Q: The target is an NAD(+) kinase from Lentisphaerota, and the binder is a 92-residue minibinder.

Target: MKVALYGKNAESLEKILLGKGVTVVDRHREDFDLLISYGGDGAMLGAELAYPQRLKMPVRDVETAPHCPLHSVGNQIDAMLAGKLKVTKMMKLVGMTGNVKRYAINDIFIHNMNNVSALRYQVKIDDDIYAREVVGDGVGVSTVHGSTAYYRSITHGSFRVGIGIAFSNSTELLNHLVLKEESIIKVRILRGPSELVFDNSPESVKLSEGDIVTIRKSEKTAQMLGLEVFMCPECRRIRREQRAIGFEDIPL

Starting design: MKKYKGLVEIFVTEKGNAYYSTLNQDEDMDDLDEAQIYQLKKVFEILEGDLNKDIKIIEKMEDSDGNEYEVELIYSAKKKRIEITITDLSDE

This is the structural model for those sequences.
Amino acid sequence: MKVALYGKNAESLEKILLGKGVTVVDRHREDFDLLISYGGDGAMLGAELAYPQRLKMPVRDVETAPHCPLHSVGNQIDAMLAGKLKVTKMMKLVGMTGNVKRYAINDIFIHNMNNVSALRYQVKIDDDIYAREVVGDGVGVSTVHGSTAYYRSITHGSFRVGIGIAFSNSTELLNHLVLKEESIIKVRILRGPSELVFDNSPESVKLSEGDIVTIRKSEKTAQMLGLEVFMCPECRRIRREQRAIGFEDIPL
Amino acid sequence: MKKYKGLVEIFVTEKGNAYYSTLNQDEDMDDLDEAQIYQLKKVFEILEGDLNKDIKIIEKMEDSDGNEYEVELIYSAKKKRIEITITDLSDE
Repeated sequence: MKVALYGKNAESLEKILLGKGVTVVDRHREDFDLLISYGGDGAMLGAELAYPQRLKMPVRDVETAPHCPLHSVGNQIDAMLAGKLKVTKMMKLVGMTGNVKRYAINDIFIHNMNNVSALRYQVKIDDDIYAREVVGDGVGVSTVHGSTAYYRSITHGSFRVGIGIAFSNSTELLNHLVLKEESIIKVRILRGPSELVFDNSPESVKLSEGDIVTIRKSEKTAQMLGLEVFMCPECRRIRREQRAIGFEDIPL
Repeated sequence: MKKYKGLVEIFVTEKGNAYYSTLNQDEDMDDLDEAQIYQLKKVFEILEGDLNKDIKIIEKMEDSDGNEYEVELIYSAKKKRIEITITDLSDE
């Protein structure tokens, strides 16, 4: 088995992997059987953007996410080698405009081009007009996995089934909604320069007046090995308990 | 017995499509995982039904760790709201 590494400090895993008899290859040759993303959700999202549909094992780094005693990095690699980890096909969204398609694990958002310019747009859901004109900063569609990210920051909620739509700083009284995962959202740009963004991609798609973005569940999925460890409830509980004791100073 | 509470508002379009938004939810409800998934599937079942009638669902489920829960959903057609209670039965 050939393993490649992704993430800011992922090279620190190389000695551990070599010590366990794992062949490590350069990810840019693309001849790997497994890509390890080392970091947090951002590293996992970035790895999928760079190497879509390739099998990935997300591994949390020790500096940003404490592990429960069962899920140290070494134990996760041992479980991988023992064939004890599950492959999960994570839902992705697709956003389509003109001939352009973009994919996301967490969310697809349409934003105004800057923070001081309002965007005007229309929203249709399943061929029904939900909002004829919204004035605000933008609108986004989230997967279940993404519901704890930008969706939660806007709505103060999350969901475990379906897909979510959230309206950023709208002047209208609009409900943020949870929809069936087969729902189709269409957003028409009425006024204002805007851009389509997807996950943590550094690239965006510029949108002009009259453009329509269709957002729906993608036929493509993200294939993740050991997501049950990456998303372990006990590891998450430990992090929450550390926060309950006090706040850490976060350097800029 | 530990209880977890949620409140959901139902929106029905002129074409009869039904969607929901969460009005309130206990913060630690996210820790239930499988029970939360179960109750949200029941919310979608209510959305597919006759929303002009009051609906009450009470069901027991067991998660993959063997924990038992009672899931209660009360839909008010007048209010267009679902009151959700998940009771952890394993604490007895």

How does the starting design sit on the target?

A: All structures and binding outcomes here are computed, not measured. The binder's second strand pairs with a target strand, backbone to backbone, through binder Y20 and target V178. Binder Y19 lies against target I125, L177 and L179, while binder T13 and K15 meet target D128. The second helix rests I37, L40 and F44 around target V161, and the binder's D31 and D33 form salt bridges with target R240 and R160, respectively.

Q: What does F11->I do in the binder's first strand?

A: Predicted binding is about the same. Phenylalanine has no steady contact here, whereas isoleucine rests against target N175 and L177. The added packing brings no clear benefit, so the starting design remains the running best.

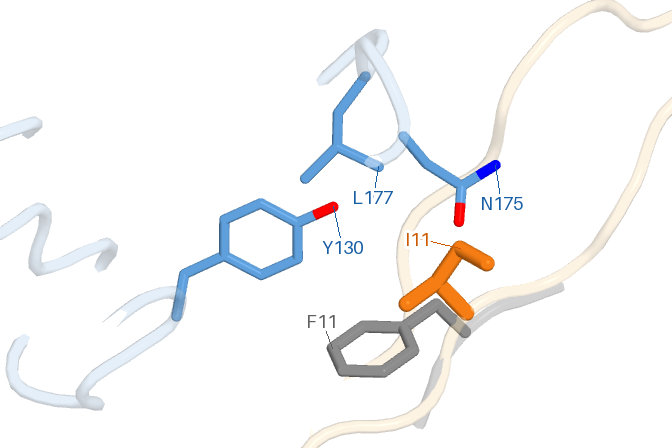
F11->I near target Y130, N175 and L177, with the old side chain gray, the new one orange and target residues blue. Throughout, dashed lines are the polar contacts of just the one model drawn; some don't hold up in repeat predictions, and the text doesn't count them.

Q: And S21->L, in the second strand?

A: This leaves predicted binding essentially unchanged and is not kept. Serine grazes target H176, while leucine packs against N175. Elsewhere, hydrogen bonds to target D126 and D127 disappear and one to D128 forms, so gains and losses may cancel.

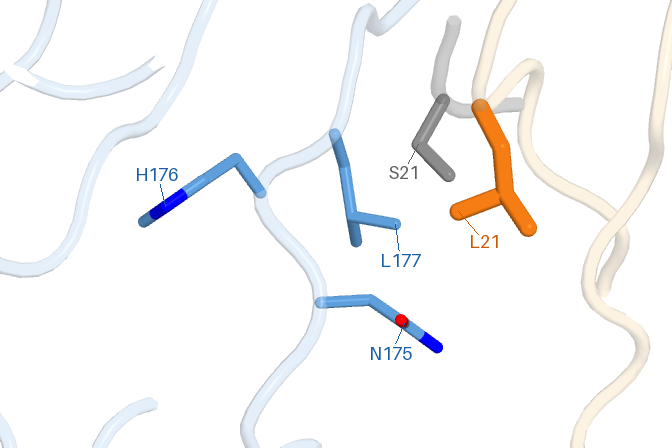
S21->L beside target N175, H176 and L177.

Q: What about E14->Y, in a loop?

A: Predicted binding is far weaker, and the variant cannot be placed reliably on the target. The glutamate only brushes target D128, so its contacts do not explain so large a drop.

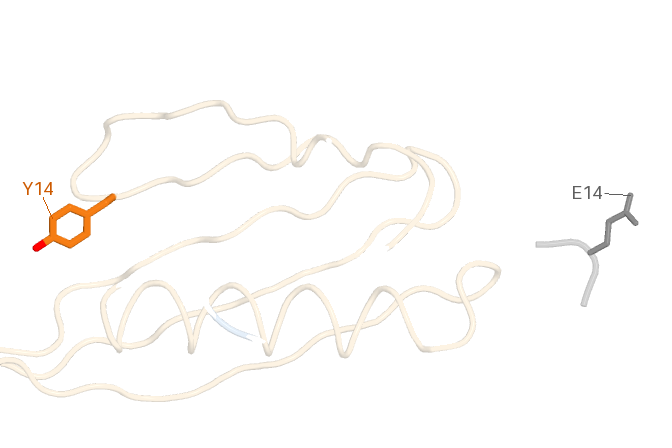
E14->Y, with the variant laid onto the earlier design's pose.

Q: How does T22->I fare in the second strand?

A: It gives stronger predicted binding and becomes the running best. Threonine has no lasting contact, but isoleucine nestles against target G157, S158 and V178. Its larger, nonpolar side chain probably fills space between the target's loop and strand.

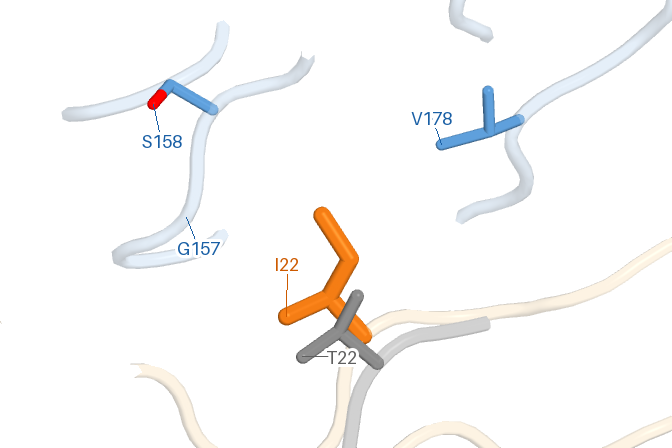
T22->I among target G157, S158 and V178.

Q: With I22 in place, what follows from E9->D in the first strand?

A: Predicted binding is weaker. Glutamate just reaches target N175, and the shorter aspartate has no steady partner. Reach may matter, although such a faint contact is a thin explanation.

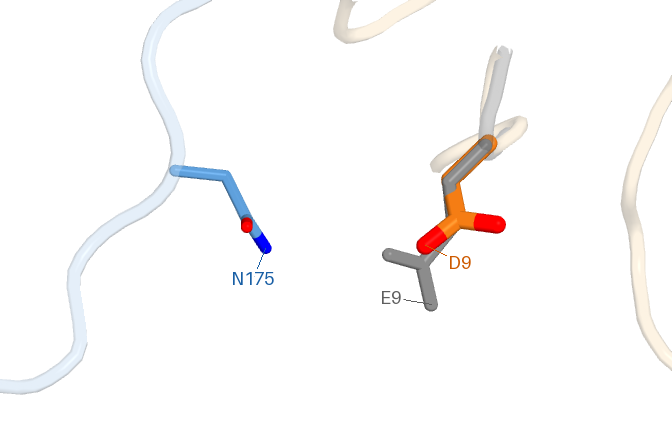
E9->D near target N175.

Q: What happens with T13->K, farther along that strand?

A: The result is weaker predicted binding. Lysine lies against target D128 and Y130 but loses threonine's hydrogen bond to D128, and binder Y19 loses its bond to target D126. A short hydroxyl side chain seems to suit this spot better than a long, positive one.

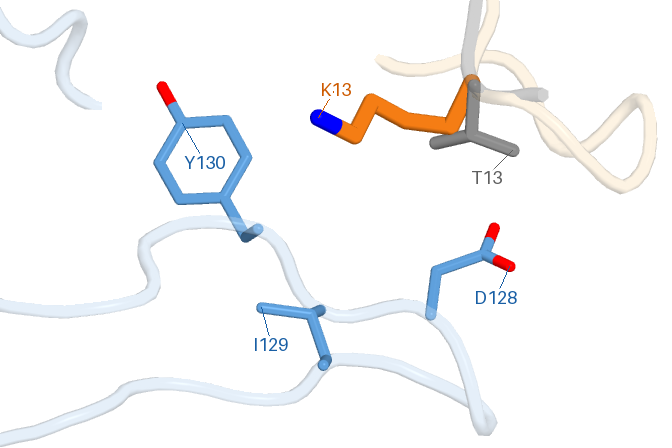
T13->K beside target D128, I129 and Y130.

Q: What about E9->G + T13->N + I22->K + D31->Q?

A: Predicted binding is far weaker, with no dependable model of the complex. The changes replace side chains that hydrogen-bond to target D128, pack against V178 and pair with R240, and glycine may loosen the first strand. No single change can be blamed.

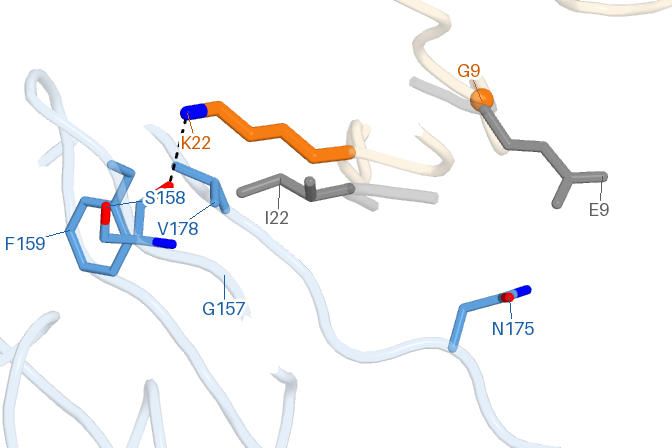
I22->K and E9->G with target G157, S158, F159, N175 and V178.

Q: How does T13->S compare with the running best?

A: Predicted binding holds about level, so threonine stays. Serine preserves both the hydrogen bond and the packing with target D128, suggesting that the hydroxyl matters more than threonine's methyl group.

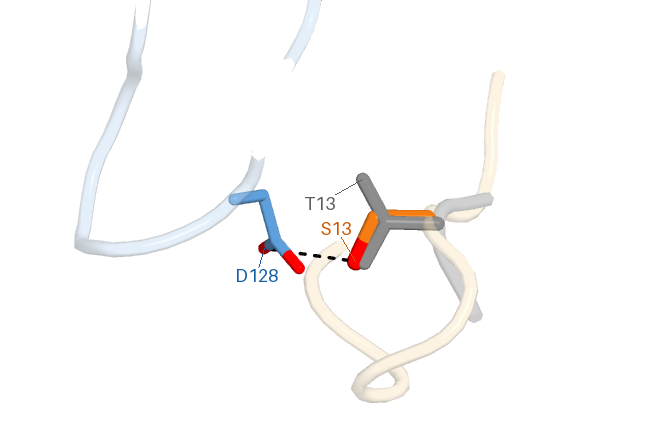
T13->S next to target D128.

Q: And L40->Q, in the second helix?

A: Predicted binding is far stronger, making this the running best. Like leucine, glutamine packs against target F159, R160 and V161, but it also hydrogen-bonds to the backbone of R160 and V161. Satisfying those polar groups probably explains the gain, even though binder I37 loses touch with target V161.

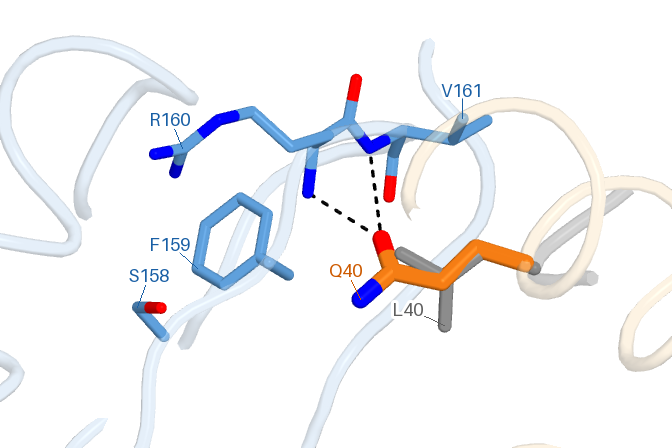
L40->Q against target S158, F159, R160 and V161.

Q: On that design, what comes of E9->Q + Y19->F + Q36->D + D50->L?

A: Together they make predicted binding far weaker. Without its hydroxyl, binder residue 19 loses the hydrogen bond to target D126, along with packing against I125. Binder D36 gains a salt bridge to target R160, and positions 9 and 50 have no steady contact before or after. The lost tyrosine is a plausible cause, but it is not isolated.

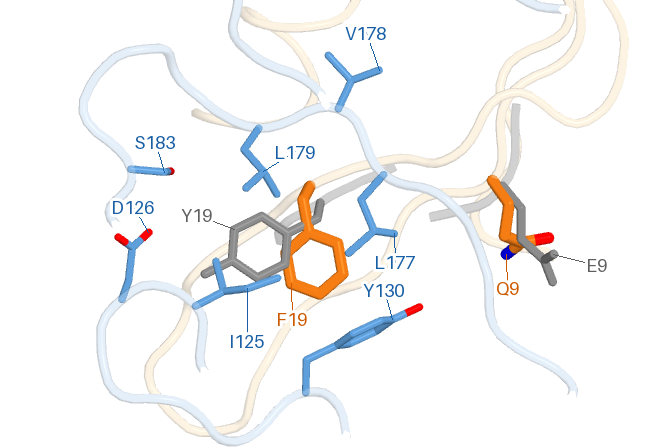
Y19->F and E9->Q, with target residues including I125, D126, L177 and L179.

Q: What about K15->N + Q25->T + D33->L + Q40->F?

A: This variant has weaker predicted binding. Binder F40 still covers target F159, R160 and V161 but cannot make glutamine's hydrogen bonds, and binder T25 drops the bonds to target S158. Those losses may outweigh new contacts, including binder N15 with target D128 and binder L33 with target R160.

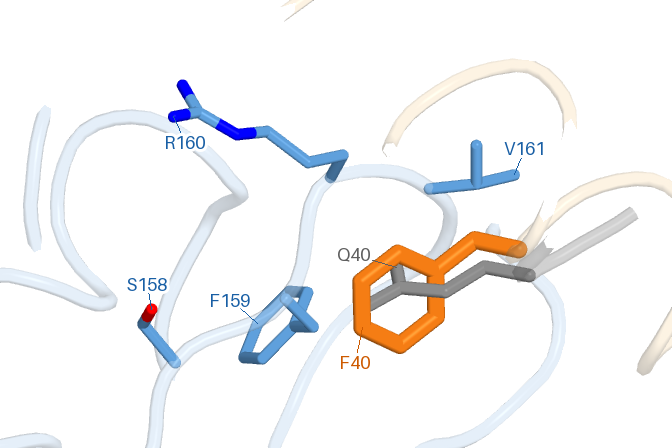
Q40->F against target S158, F159, R160 and V161.

Q: What does D30->T do in the first helix?

A: Predicted binding hardly moves, and aspartate stays. Threonine keeps a backbone hydrogen bond to target R160 but gives up the salt bridge to R152 and bonds to S158 and R236. A new bond from binder Q36 to target R160 may partly compensate.

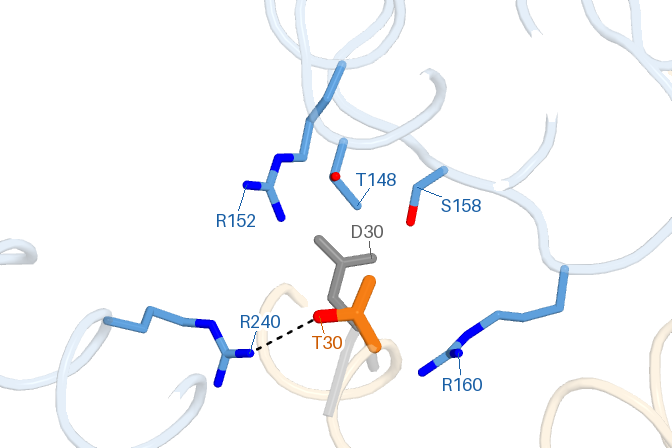
D30->T near target R152, S158, R160 and R240.

Q: And its neighbor, D31->E?

A: There is no clear shift in predicted binding, so the running best stands. Glutamate retains the salt bridge to target R240 and adds contact with R237. Either acid appears able to reach its partner.

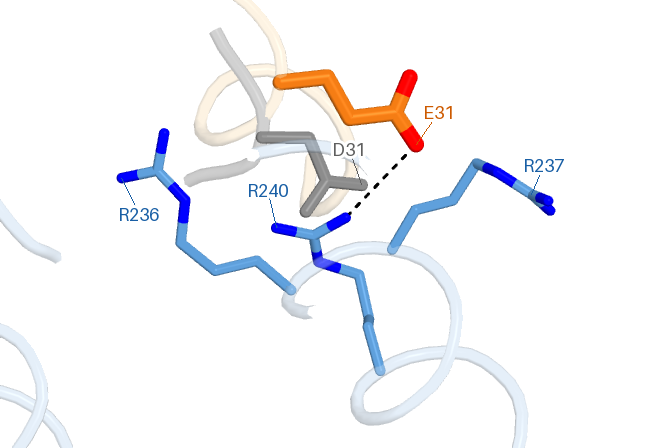
D31->E beside target R236, R237 and R240.

Q: How does N17->H fare in the second strand?

A: Predicted binding is much the same, and this variant is set aside. Asparagine's hydrogen bond to target D128 gives way to histidine packing against D126, apparently an even trade.

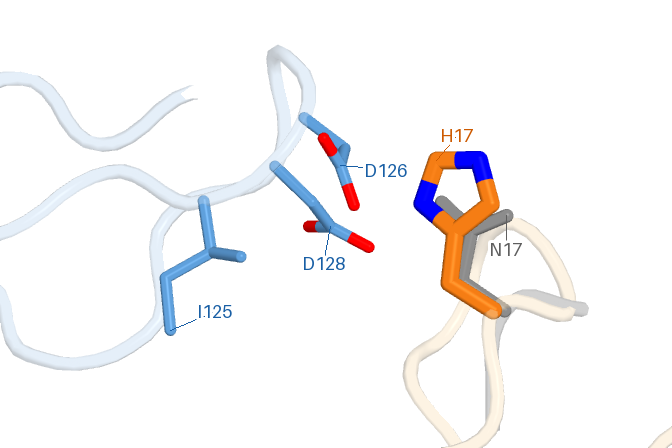
N17->H near target I125, D126 and D128.

Q: What happens with F11->I + N17->H + L32->K + I37->Q?

A: Predicted binding is stronger, and all four changes enter the running best. Binder I11 touches target N175 and L177, as F11 does by this stage, and binder H17 again trades target D128 for D126. Binder K32 has no steady contact where leucine skims target R160, while binder Q37 extends its position's packing from target R160 to V161.

Salt bridges also appear from binder D30 to target R160 and from binder D33 to target R236, though some contacts with target S158 and R160 go. The first two changes make little difference alone, which hints at the other two or at a joint effect.

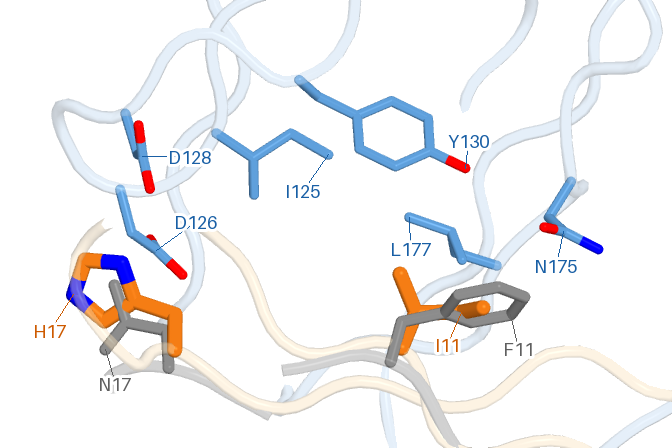
F11->I and N17->H, with target residues including D126, D128, N175 and L177.

Q: From there, what does Y20->E do?

A: It makes predicted binding weaker. Backbone pairing and packing with target V178 both survive, so the cause is not obvious. A charged side chain may cover that nonpolar spot less well than a ring, and binder I11 also loses contact with target L177.

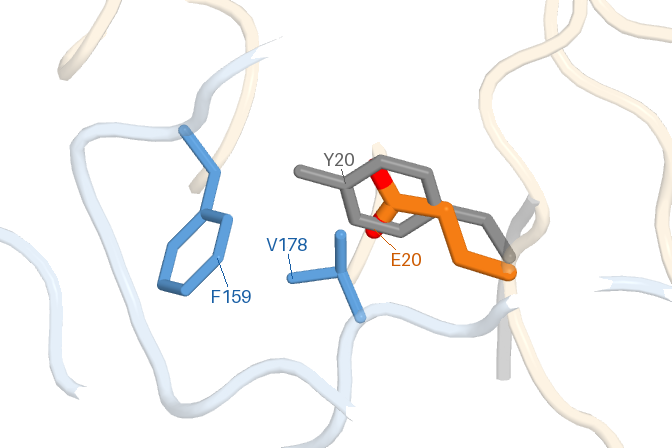
Y20->E beside target F159 and V178.

Q: And K15->S + Y19->I + Q25->H + Q40->M?

A: Predicted binding comes out far weaker. Each change removes hydrogen bonding: binder position 15 to the target's D127 backbone, 19 to D126, 25 to the S158 backbone, and 40 to the R160 and V161 backbone. Much of the packing persists, which suggests that the polar contacts matter, though their shares cannot be separated.

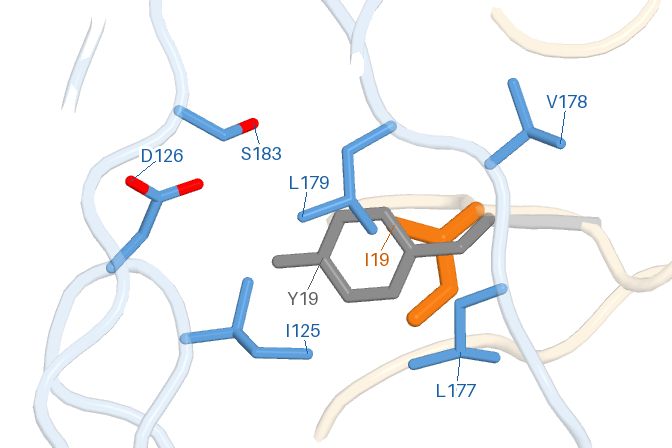
Y19->I, with target residues including I125, D126, L177 and L179.

Q: Which design ranks best overall?

A: The one carrying F11->I + N17->H + T22->I + L32->K + I37->Q + L40->Q. Its predicted binding is far stronger than the starting design's, and its interface is modelled with confidence.

Final design: MKKYKGLVEIIVTEKGHAYYSILNQDEDMDDKDEAQQYQQKKVFEILEGDLNKDIKIIEKMEDSDGNEYEVELIYSAKKKRIEITITDLSDE

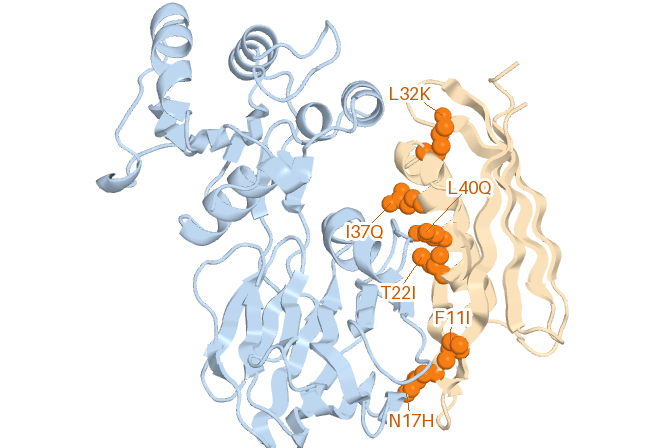
The final complex, with the target pale blue, the binder pale orange and side chains that differ from the start as orange spheres.

Q: What does this target want from a binder?

A: The predictions favor a strand paired with target V178 and a helix laid along the target's F159 to V161 loop. The clearest preferences are glutamine at binder position 40, which both packs against that loop and hydrogen-bonds to its backbone, and nonpolar isoleucine at 22, against target G157 and V178.

They also favor a small hydroxyl side chain at binder position 13 for target D128, and tyrosine over glutamate at 20. Binder Y19 appears useful for combining packing with a bond to target D126, though that evidence comes only from combined changes. Acids at binder positions 30, 31 and 33 face the target's arginines, with threonine tolerated at 30 and glutamate at 31.

The predictions disfavor lysine at binder position 13, tyrosine at 14 and aspartate at 9, as well as combinations that strip hydrogen bonds from 19, 25 or 40. Extra contact alone, as with leucine at 21, need not make predicted binding stronger.